# A minibinder against a Listeria fibronectin-binding protein

The target is a fibronectin-binding protein from Listeria, possibly a single domain of it: MEAFIPNHLFNAIMRHAKQVLDAERSVNDIQIKKEFAFYSLSKAESLFEELTQEQAALLKPLTEIKNEQELENFKESLTSYIYPFPSISEAQLKKMFKKTKKLHPPELTDKKRKQLTYLSWLDAGSMKKFMVYEYEGKLAALKGSFLPSQKKDICHFCNQVTDVGLFTVDVTLNSKANTYKALSNYICQDAESCNAHLTNTEKLDYFVAYSQSAKK

The starting design is a 64-residue minibinder: DERVREAVRAAPETALEAARADGLLDNLAVTPYVEGADGDIYIFVVEVTGDPTEETIEYLRRHL

Here is the predicted structure of the unmutated complex.
């Protein structure tokens, strides 16, 4: 069976699985726990437009989670079916970020690629943040300034309350008319944590799509 | 969540107010707005038209 789980849907499935475990620990009524477990499975299944019988069978053990070990076993059973983030060669990165002389992206193992919805890193010397995201079957590359916030706030991509910073991608629409457009959002300082908390890509898709269309 | 939307708006406006007070936006058309749908804010956008100085461009890059 081929991989069919995007990283952000894997995160959403695991949230439902954790809720089943939490109910097992906090709810005394056996019938209520059983009903909640099936409801949680239904919510996990609804994340997909369609599931084959084989795919749906992979999710069914969600209803049987009674302890941390079974939660971890369920997690591991899904790992083989997660879409990895695309492999990116050094030559591809240099093409995507032509105006940057030296790029210091994080090292990507096969395991790490299954934990990414988007690739991002900060160059501490310049305080420029780099982002690579597969949008509509193509890799989009964004580079912008990053201003860390003094206070915790909500990340616009993943919705966790955490250490954020203002990520600003500048787009020059028409240099002859001196028109400048800055696109910004508050996002996690920690991209690894952000990737682990993403359950929905709607705002990420919108930000990336808008930045790409504004360059035209 | 209205509090989240309000906080996100305030940061760019604060940076623009400071820039205006320092004269960095003089003779420029500056149009702040948000992109989004149905009460959700997806992007803060600031459009600047005119002849911004290099100082003005650098300030905007750092604070927007």
């Amino acid at each position: 069976m081929e991989a069919f789980i995007p990283n952000h849907l894997f995160n959403a499935i695991m949230r439902h699985a954790k809720q089943v475990l939490d109910a097992e620990r906090s709810v005394n009524d056996i019938q209520i726990k059983k009903e909640f477990a099936f409801y949680s499975l239904s919510k996990a299944e609804s994340l997909f437009e369609e599931l084959t019988q084989e795919q749906a069978a992979l999710l069914k053990p969600l209803t049987e989670i009674k302890n941390e070990q079974e939660l971890e076993n369920f997690k591991e059973s899904l790992t083989s079916y997660i879409y990895p983030f695309p492999s990116i060669s050094e030559a591809q990165l240099k093409k995507m970020f032509k105006k940057t002389k030296k790029l210091h992206p994080p090292e990507l193992t096969d395991k790490k690629r299954k934990q990414l919805t988007y690739l991002s890193w900060l160059d501490a010397g310049s305080m420029k943040k780099f982002m690579v995201y597969e949008y509509e079957g193509k890799l989009a590359a964004l580079k912008g300034s990053f201003l860390p916030s003094q206070k915790k706030d909500i990340c616009h991509f993943c919705n966790q309350v955490t250490d954020v910073g203002l990520f600003t991608v500048d787009v020059t629409l028409n240099s002859k008319a001196n028109t400048y457009k800055a696109l910004s959002n508050y996002i996690c300082q920690d991209a690894e944590s952000c990737n682990a908390h993403l359950t929905n890509t709607e705002k990420l898709d919108y930000f990336v799509a808008y930045s790409q269309s504004a360059k035209k | 969540d209205e509090r989240v939307r309000e906080a996100v708006r305030a940061a760019p406006e604060t940076a623009l107010e400071a820039a205006r007070a320092d004269g960095l936006l003089d003779n420029l058309a500056v149009t702040p707005y948000v992109e989004g749908a149905d009460g959700d804010i997806y992007i803060f956008v600031v459009e600047v038209t005119g002849d911004p100085t290099e100082e003005t461009i650098e300030y905007l890059r750092r604070h927007l």

The site centers on a target strand running from Thr179 to Tyr186, with the helical residues Tyr206, Phe207 and Tyr210 nearby. The binder starts with its second strand against this surface: Ile41 meets target His156, Ile43 meets Tyr210, Val45 meets Lys181, and Val48 meets Tyr180. Leu60, in the binder's second helix, also rests on Tyr180.

Every structure and outcome here is a model's prediction, plausible but unverified by experiment. Each variant is built on the running best and compared with it. Mutations are always in the binder.

## The second strand and its neighbors

I'd call Tyr42Asn with Asp51His a predicted winner for binding the target. Tyr42, in the second strand, only grazes target Asn185, whereas Asn42 hydrogen-bonds to it through the backbone. In the following loop, Asp51 has no lasting contact, but His51 lies against target Asn178 and hydrogen-bonds to it. Binder Ile41 also gains contact with Glu202 and Lys203, and binder Arg61 with Asp170. Either mutation could be responsible, and both enter the running best.

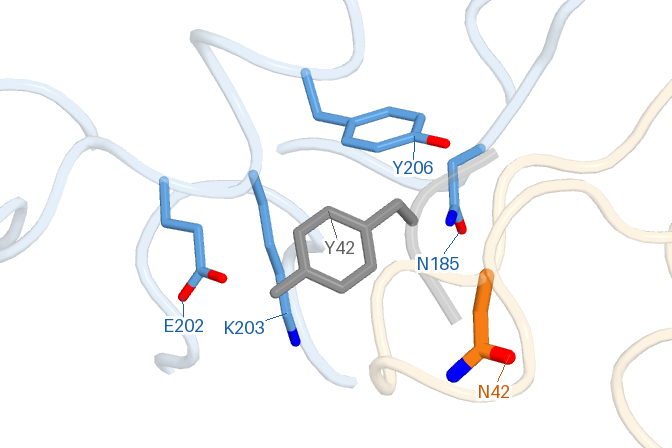
Tyr42Asn near target Asn185, Glu202, Lys203 and Tyr206, with the old side chain gray, the new one orange and target residues blue. These views use one predicted model apiece and draw its polar contacts as dashes; the text follows the consensus of the predictions, so the two can differ.

With Glu47Leu, Leu60Phe and Leu64Glu, the predicted association seems to deteriorate sharply. In the running best, Glu47 lies against target Lys181, while Leu60 and the terminal Leu64 both cover Tyr180. The variant has no reliable pose to inspect. Extra bulk or a new charge beside that ring could be costly, but the three mutations cannot be separated.

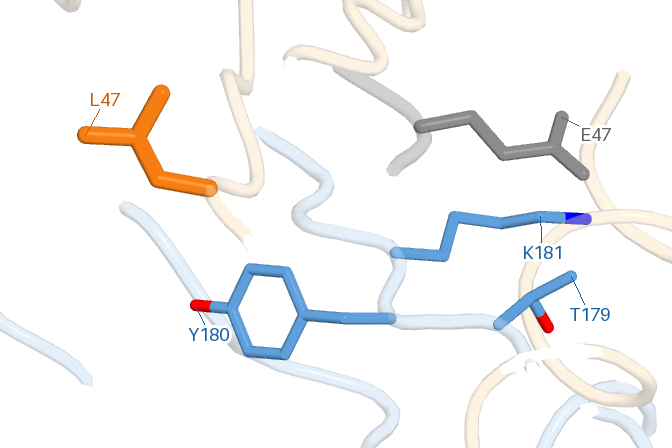
Glu47Leu laid onto the earlier design's pose, with target Thr179, Tyr180 and Lys181.

Put simply, Ile43Val is expected to make this binder stick less tightly. Ile43 sits among target Leu183, Tyr206 and Phe207. With valine, one carbon smaller, the binder shifts and this side chain meets Lys181 and Tyr210. Binder Val8 and Asn42 gain contacts with Ser184, but binder Tyr33 and Glu35 lose their hydrogen bonds to Tyr210 and Tyr206. In this background the trade appears unfavorable, and Ile43 stays.

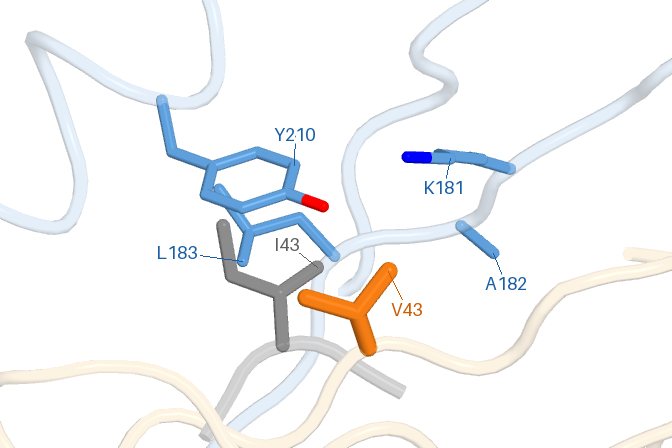
Ile43Val with target Lys181, Ala182, Leu183 and Tyr210, the old binder laid onto the new pose.

## Around target Tyr180

The complex bearing Val48Ser is likely much looser than with the running best. Val48 pairs its backbone with target Tyr180 and rests its side chain on that residue. Serine could make the same backbone bond, yet the model cannot place this binder with confidence. I infer that valine's nonpolar surface matters, perhaps along with its preference for strands.

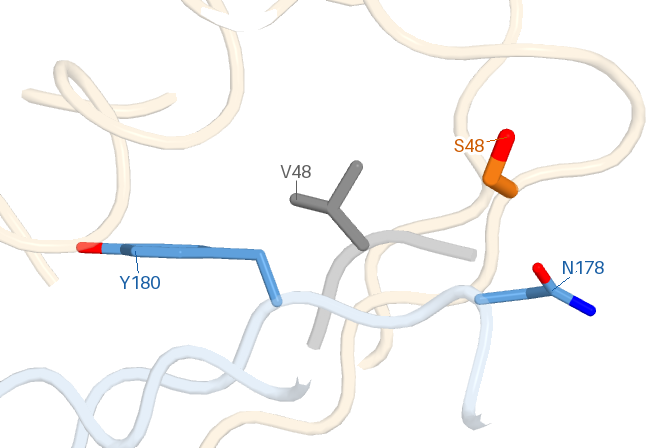
Val48Ser laid onto the earlier design's pose, with target Asn178 and Tyr180.

I'd call Val48Ala with Leu60Asn a heavy loser for predicted binding. Both original residues cover target Tyr180, and no dependable pose emerges once one is shortened and the other made polar. This fits a need for nonpolar cover on the ring, without telling us which mutation costs more.

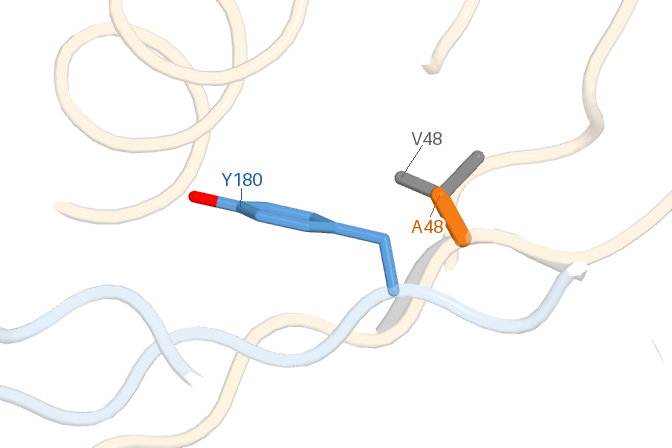
Val48Ala beside target Tyr180.

## Target Leu183 and the aromatic patch

With Glu35Lys and Val45Ser, the modelled association seems to deteriorate severely. Glu35, in the binder's first strand, hydrogen-bonds to target Tyr206 and touches Tyr210, while Val45 lies on Lys181 and Leu183. The variant's placement is uncertain. Reversing the charge and removing the nonpolar contact are both plausible causes.

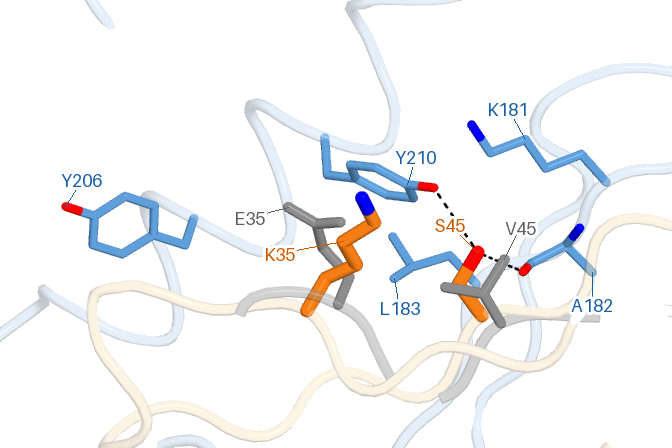
Val45Ser and Glu35Lys with target Lys181, Ala182, Leu183, Tyr206 and Tyr210.

Put simply, Tyr33Ala, Ile43Met and Val48Lys together are predicted to make the binder stick far less tightly. They remove the first-strand hydroxyl that bonds to target Tyr210, change the residue facing Leu183, and put a charge where valine covers Tyr180. No trustworthy pose remains to help apportion the loss.

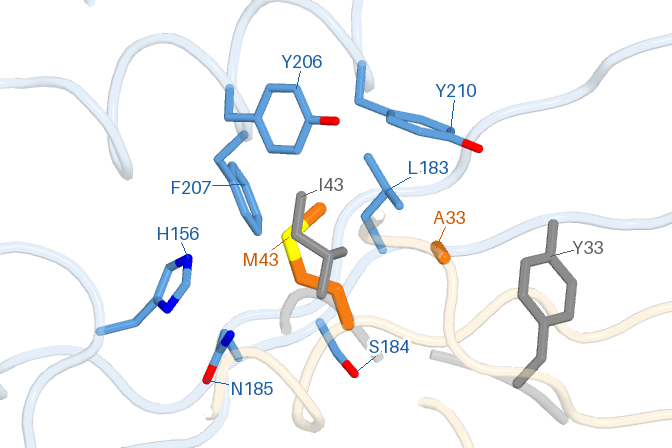
Ile43Met and Tyr33Ala with target His156, Leu183, Ser184, Asn185, Tyr206, Phe207 and Tyr210.

The complex bearing Ile43Met alone is likely looser than with the running best. Methionine keeps isoleucine's contacts with target Leu183, Tyr206 and Phe207 and also reaches Tyr210, so the contacts do not explain the decline. It is milder than the triple mutant's, suggesting that Tyr33Ala, Val48Lys or both add to the harm there.

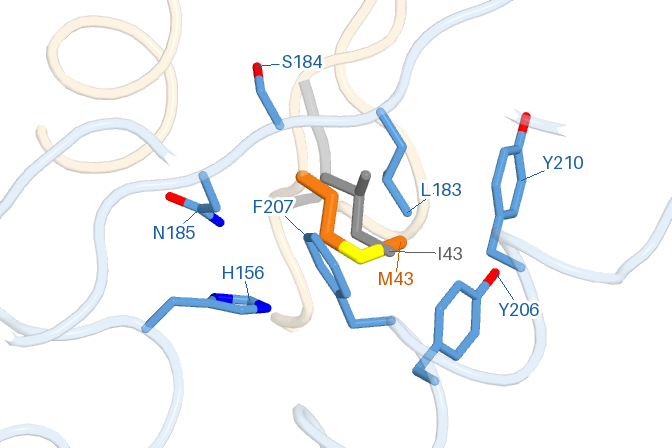
Ile43Met with target His156, Leu183, Ser184, Asn185, Tyr206, Phe207 and Tyr210.

## Along the paired strands

I'd call Val45Ser with Val46Glu a loser for predicted binding, by a wide margin. Val45 covers target Lys181 and Leu183, and Val46 pairs its backbone with Ala182. The model finds no convincing arrangement for the variant. Replacing two branched, nonpolar residues may destabilize the strand itself. Both variants containing Val45Ser fare badly, though neither isolates it.

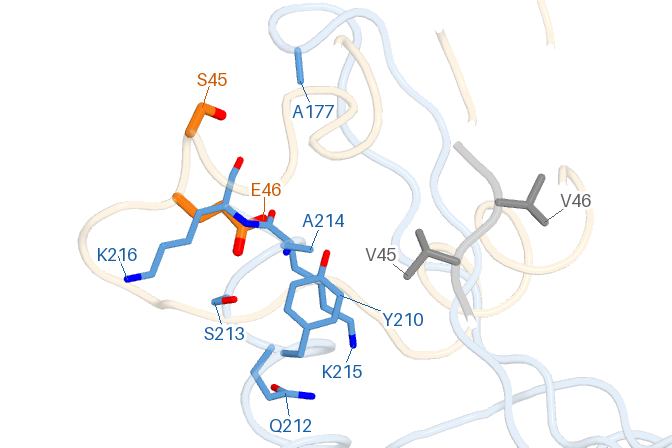
Val45Ser and Val46Glu laid onto the earlier design's pose, with target Ala177, Tyr210 and Gln212 through Lys216.

With Phe44Trp and Thr49Arg, the computed association seems to deteriorate. Phe44 pairs with the backbone of target Ser184 and lies against Ser184 and Asn185, while Thr49 touches Thr179. Both replacements are larger and might crowd the paired strands, but the pose is too uncertain to check.

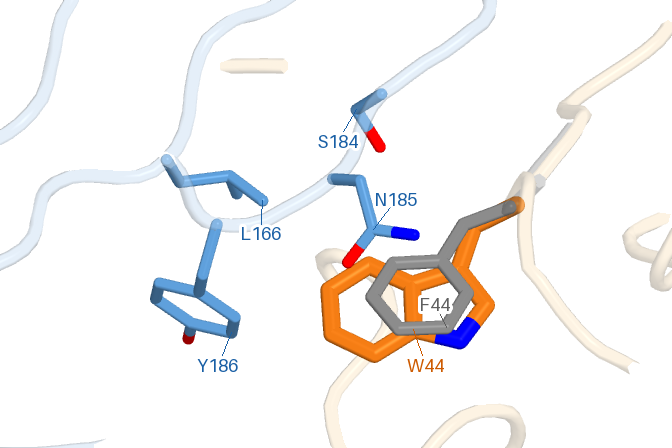
Phe44Trp with target Leu166, Ser184, Asn185 and Tyr186.

Put simply, Ala11His, Ile41Asn and Phe44Ile should, by prediction, make the binder stick more tightly. In the first helix, Ala11 scarcely reaches target Leu166, whereas the larger histidine settles on both Leu166 and Leu147. Asn41 keeps isoleucine's contact with Tyr206 and offers Glu202 a hydrogen bond, which suits that charged neighbor. Ile44 retains the backbone pairing with Ser184 but loses phenylalanine's packing. Binder Pro52 gains contact with Thr179, and binder Tyr33 loses its bond to Tyr210. The credit belongs to the group, and all three mutations are carried forward.

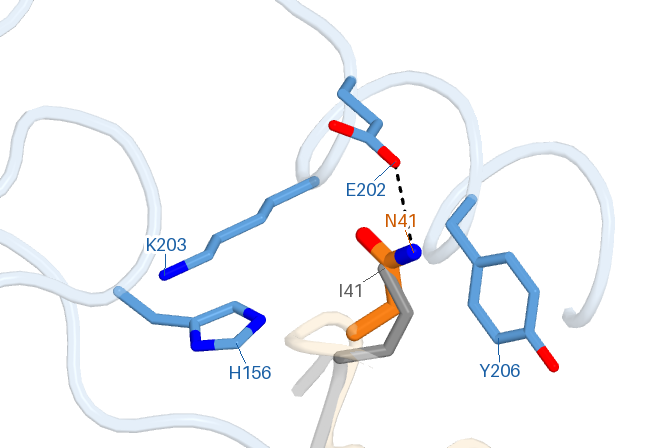
Ile41Asn with target His156, Glu202, Lys203 and Tyr206.

The complex bearing Asp40Gly and Ile43Val is likely tighter than with the running best. Asp40, at the start of the second strand, only brushes target His156 and Lys203, whereas Gly40 makes a backbone hydrogen bond to Asn185. Val43 again leaves Leu183, Tyr206 and Phe207 to lie on Lys181 and Tyr210. As the binder shifts, its Val4 reaches Tyr186 and its Val8 reaches Leu166 and Ser184, while its Glu35 leaves Tyr206 and Tyr210.

Both mutations are kept, although Ile43Val alone was unfavorable earlier. Glycine's flexibility may accommodate the shift, but positions 11, 41 and 44 have also changed since then. A mutation's value can depend on its background.

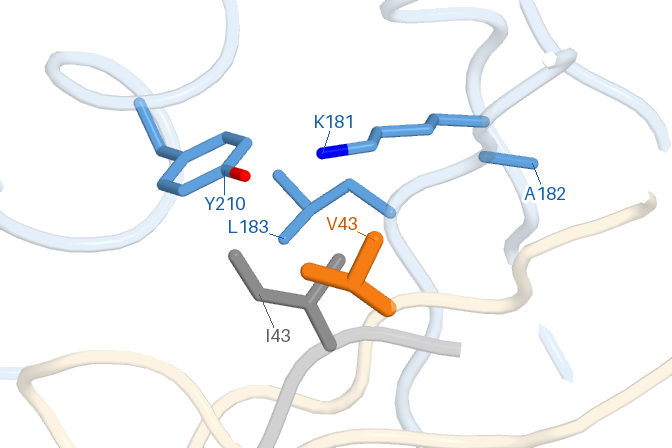
Ile43Val with target Lys181, Ala182, Leu183 and Tyr210, the old binder laid onto the new pose.

## The flanks of the interface

I'd call Ile44Arg with Arg61Leu a major loser for predicted binding. After the shift, Ile44 pairs with target Ala182, but Arg44 pairs with Ser184 in a different pose. In the second helix, Arg61 forms a salt bridge with target Asp170, hydrogen-bonds to the backbone of Thr172 and touches Tyr180. Leucine can do neither polar job and only rests on Asp170. The lost charge pair and the altered strand alignment could each contribute.

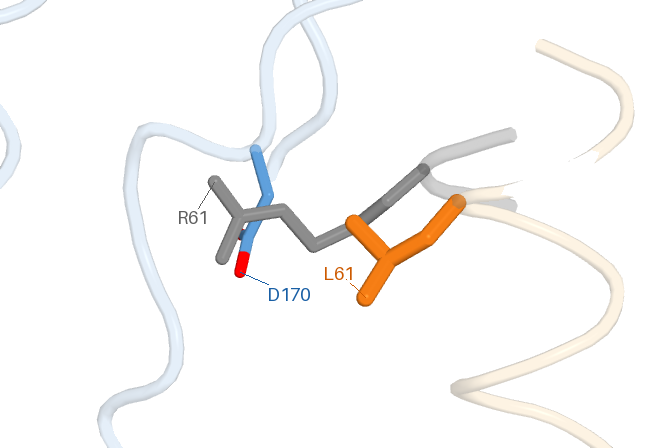
Arg61Leu beside target Asp170, the old binder laid onto the new pose.

With Ala37Asp, the predicted association seems to deteriorate. Ala37, in the first strand, sits on target Tyr210. Aspartate touches Tyr206 as well, but binder His11 loses Leu166, Glu35 loses a salt bridge to Lys181, and Gly39 loses a backbone bond to His156. A charged group may be a poor fit against these rings.

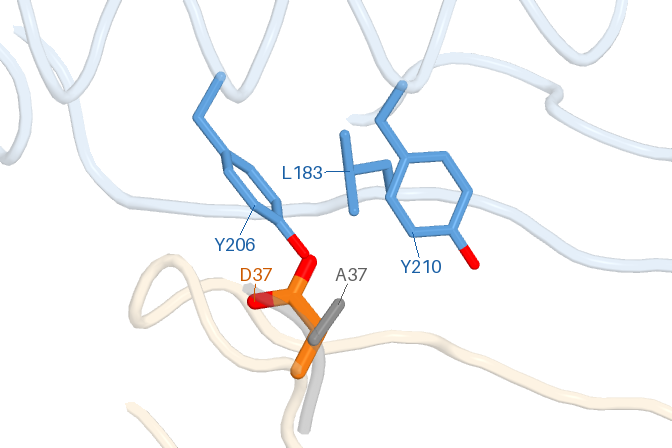
Ala37Asp with target Leu183, Tyr206 and Tyr210.

Put simply, Ala37Arg with Leu64Arg is expected to make the binder stick much less tightly. Arg37 gives up alanine's contact with target Tyr210. Arg64 improves on leucine's now glancing contacts, lying on Tyr180 and bonding to the backbone of Leu173. The binder shifts, however, and despite new first-helix contacts with Tyr186 and Asp170, its Val4 and Val8 lose their packing. Position 37 may prefer a small, uncharged residue, though Leu64Arg confounds this test.

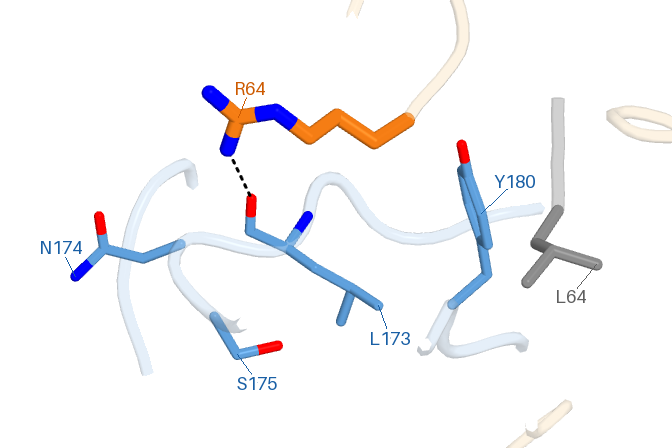
Leu64Arg with target Leu173, Asn174, Ser175 and Tyr180, the old binder laid onto the new pose.

The complex bearing Glu47Arg and Leu60Glu is likely far looser than with the running best. Glu47 now has only marginal contact with target Asn178 and Thr179, while Leu60 still covers Tyr180. The variant cannot be placed reliably. I suspect the new charge beside the ring, although Leu60 is never mutated alone.

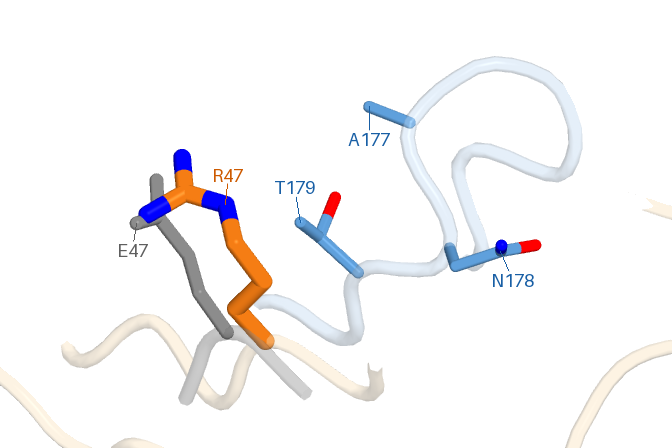
Glu47Arg with target Ala177, Asn178 and Thr179.

I'd call Arg62Glu a predicted winner for binding the target. Arg62, in the second helix, makes a backbone hydrogen bond to target Lys128, placing two positive residues close together. Glutamate keeps that bond, nestles against the lysine and forms a salt bridge. Binder Glu35 loses its bridge to Lys181, but matching the charge of Lys128 apparently outweighs this. The mutation is kept.

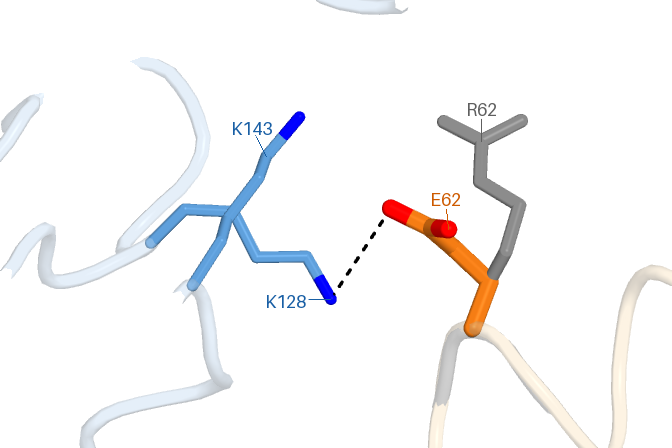
Arg62Glu with target Lys128 and Lys143.

## The interface as a whole

The best design overall carries Ala11His, Asp40Gly, Ile41Asn, Tyr42Asn, Ile43Val, Phe44Ile, Asp51His and Arg62Glu. It has a confidently modelled interface and is predicted to bind far better than the start.

Its sequence is: DERVREAVRAHPETALEAARADGLLDNLAVTPYVEGADGGNNVIVVEVTGHPTEETIEYLREHL

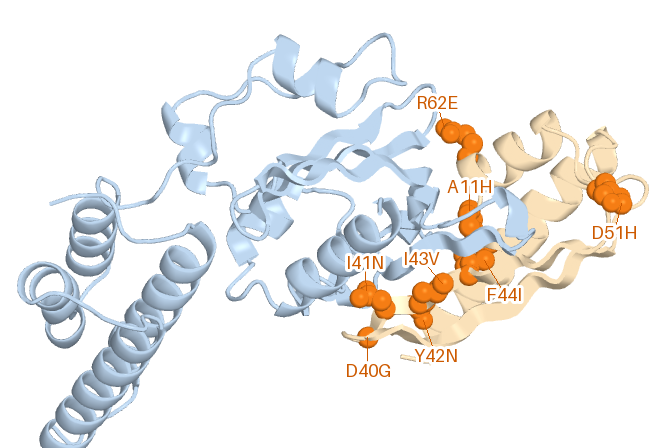
The whole final complex, with the target pale blue, the binder pale orange and side chains that differ from the start as orange spheres.

The predictions favor a binder that pairs a strand with the target's: binder positions 42, 44, 46 and 48 bond backbone to backbone with target Ser184, Ala182, Tyr180 and Asn178. Branched, nonpolar residues suit positions 43 to 46 and 48. Just before them, Gly40 and Asn41 hydrogen-bond to target Asn185, and Asn41 also to His156.

They also favor nonpolar cover for target Tyr180, supplied by binder Val48, Ile57 and Leu60, and a small residue at position 37 against Tyr210. In the first helix, Val4, Val8 and His11 cover the surface around target Tyr186 and Leu166. At the rim, charges are complementary: binder Arg61 with target Asp170, Glu62 with Lys128, and Arg3 with Asp153.

The predictions argue against a small or polar residue at position 48 and a charge at 37. Less certainly, since these changes come only in combinations, they disfavor replacing Val45, Leu60 or Arg61. Any change at position 43 needs judging together with the rest of the strand and the pose it produces.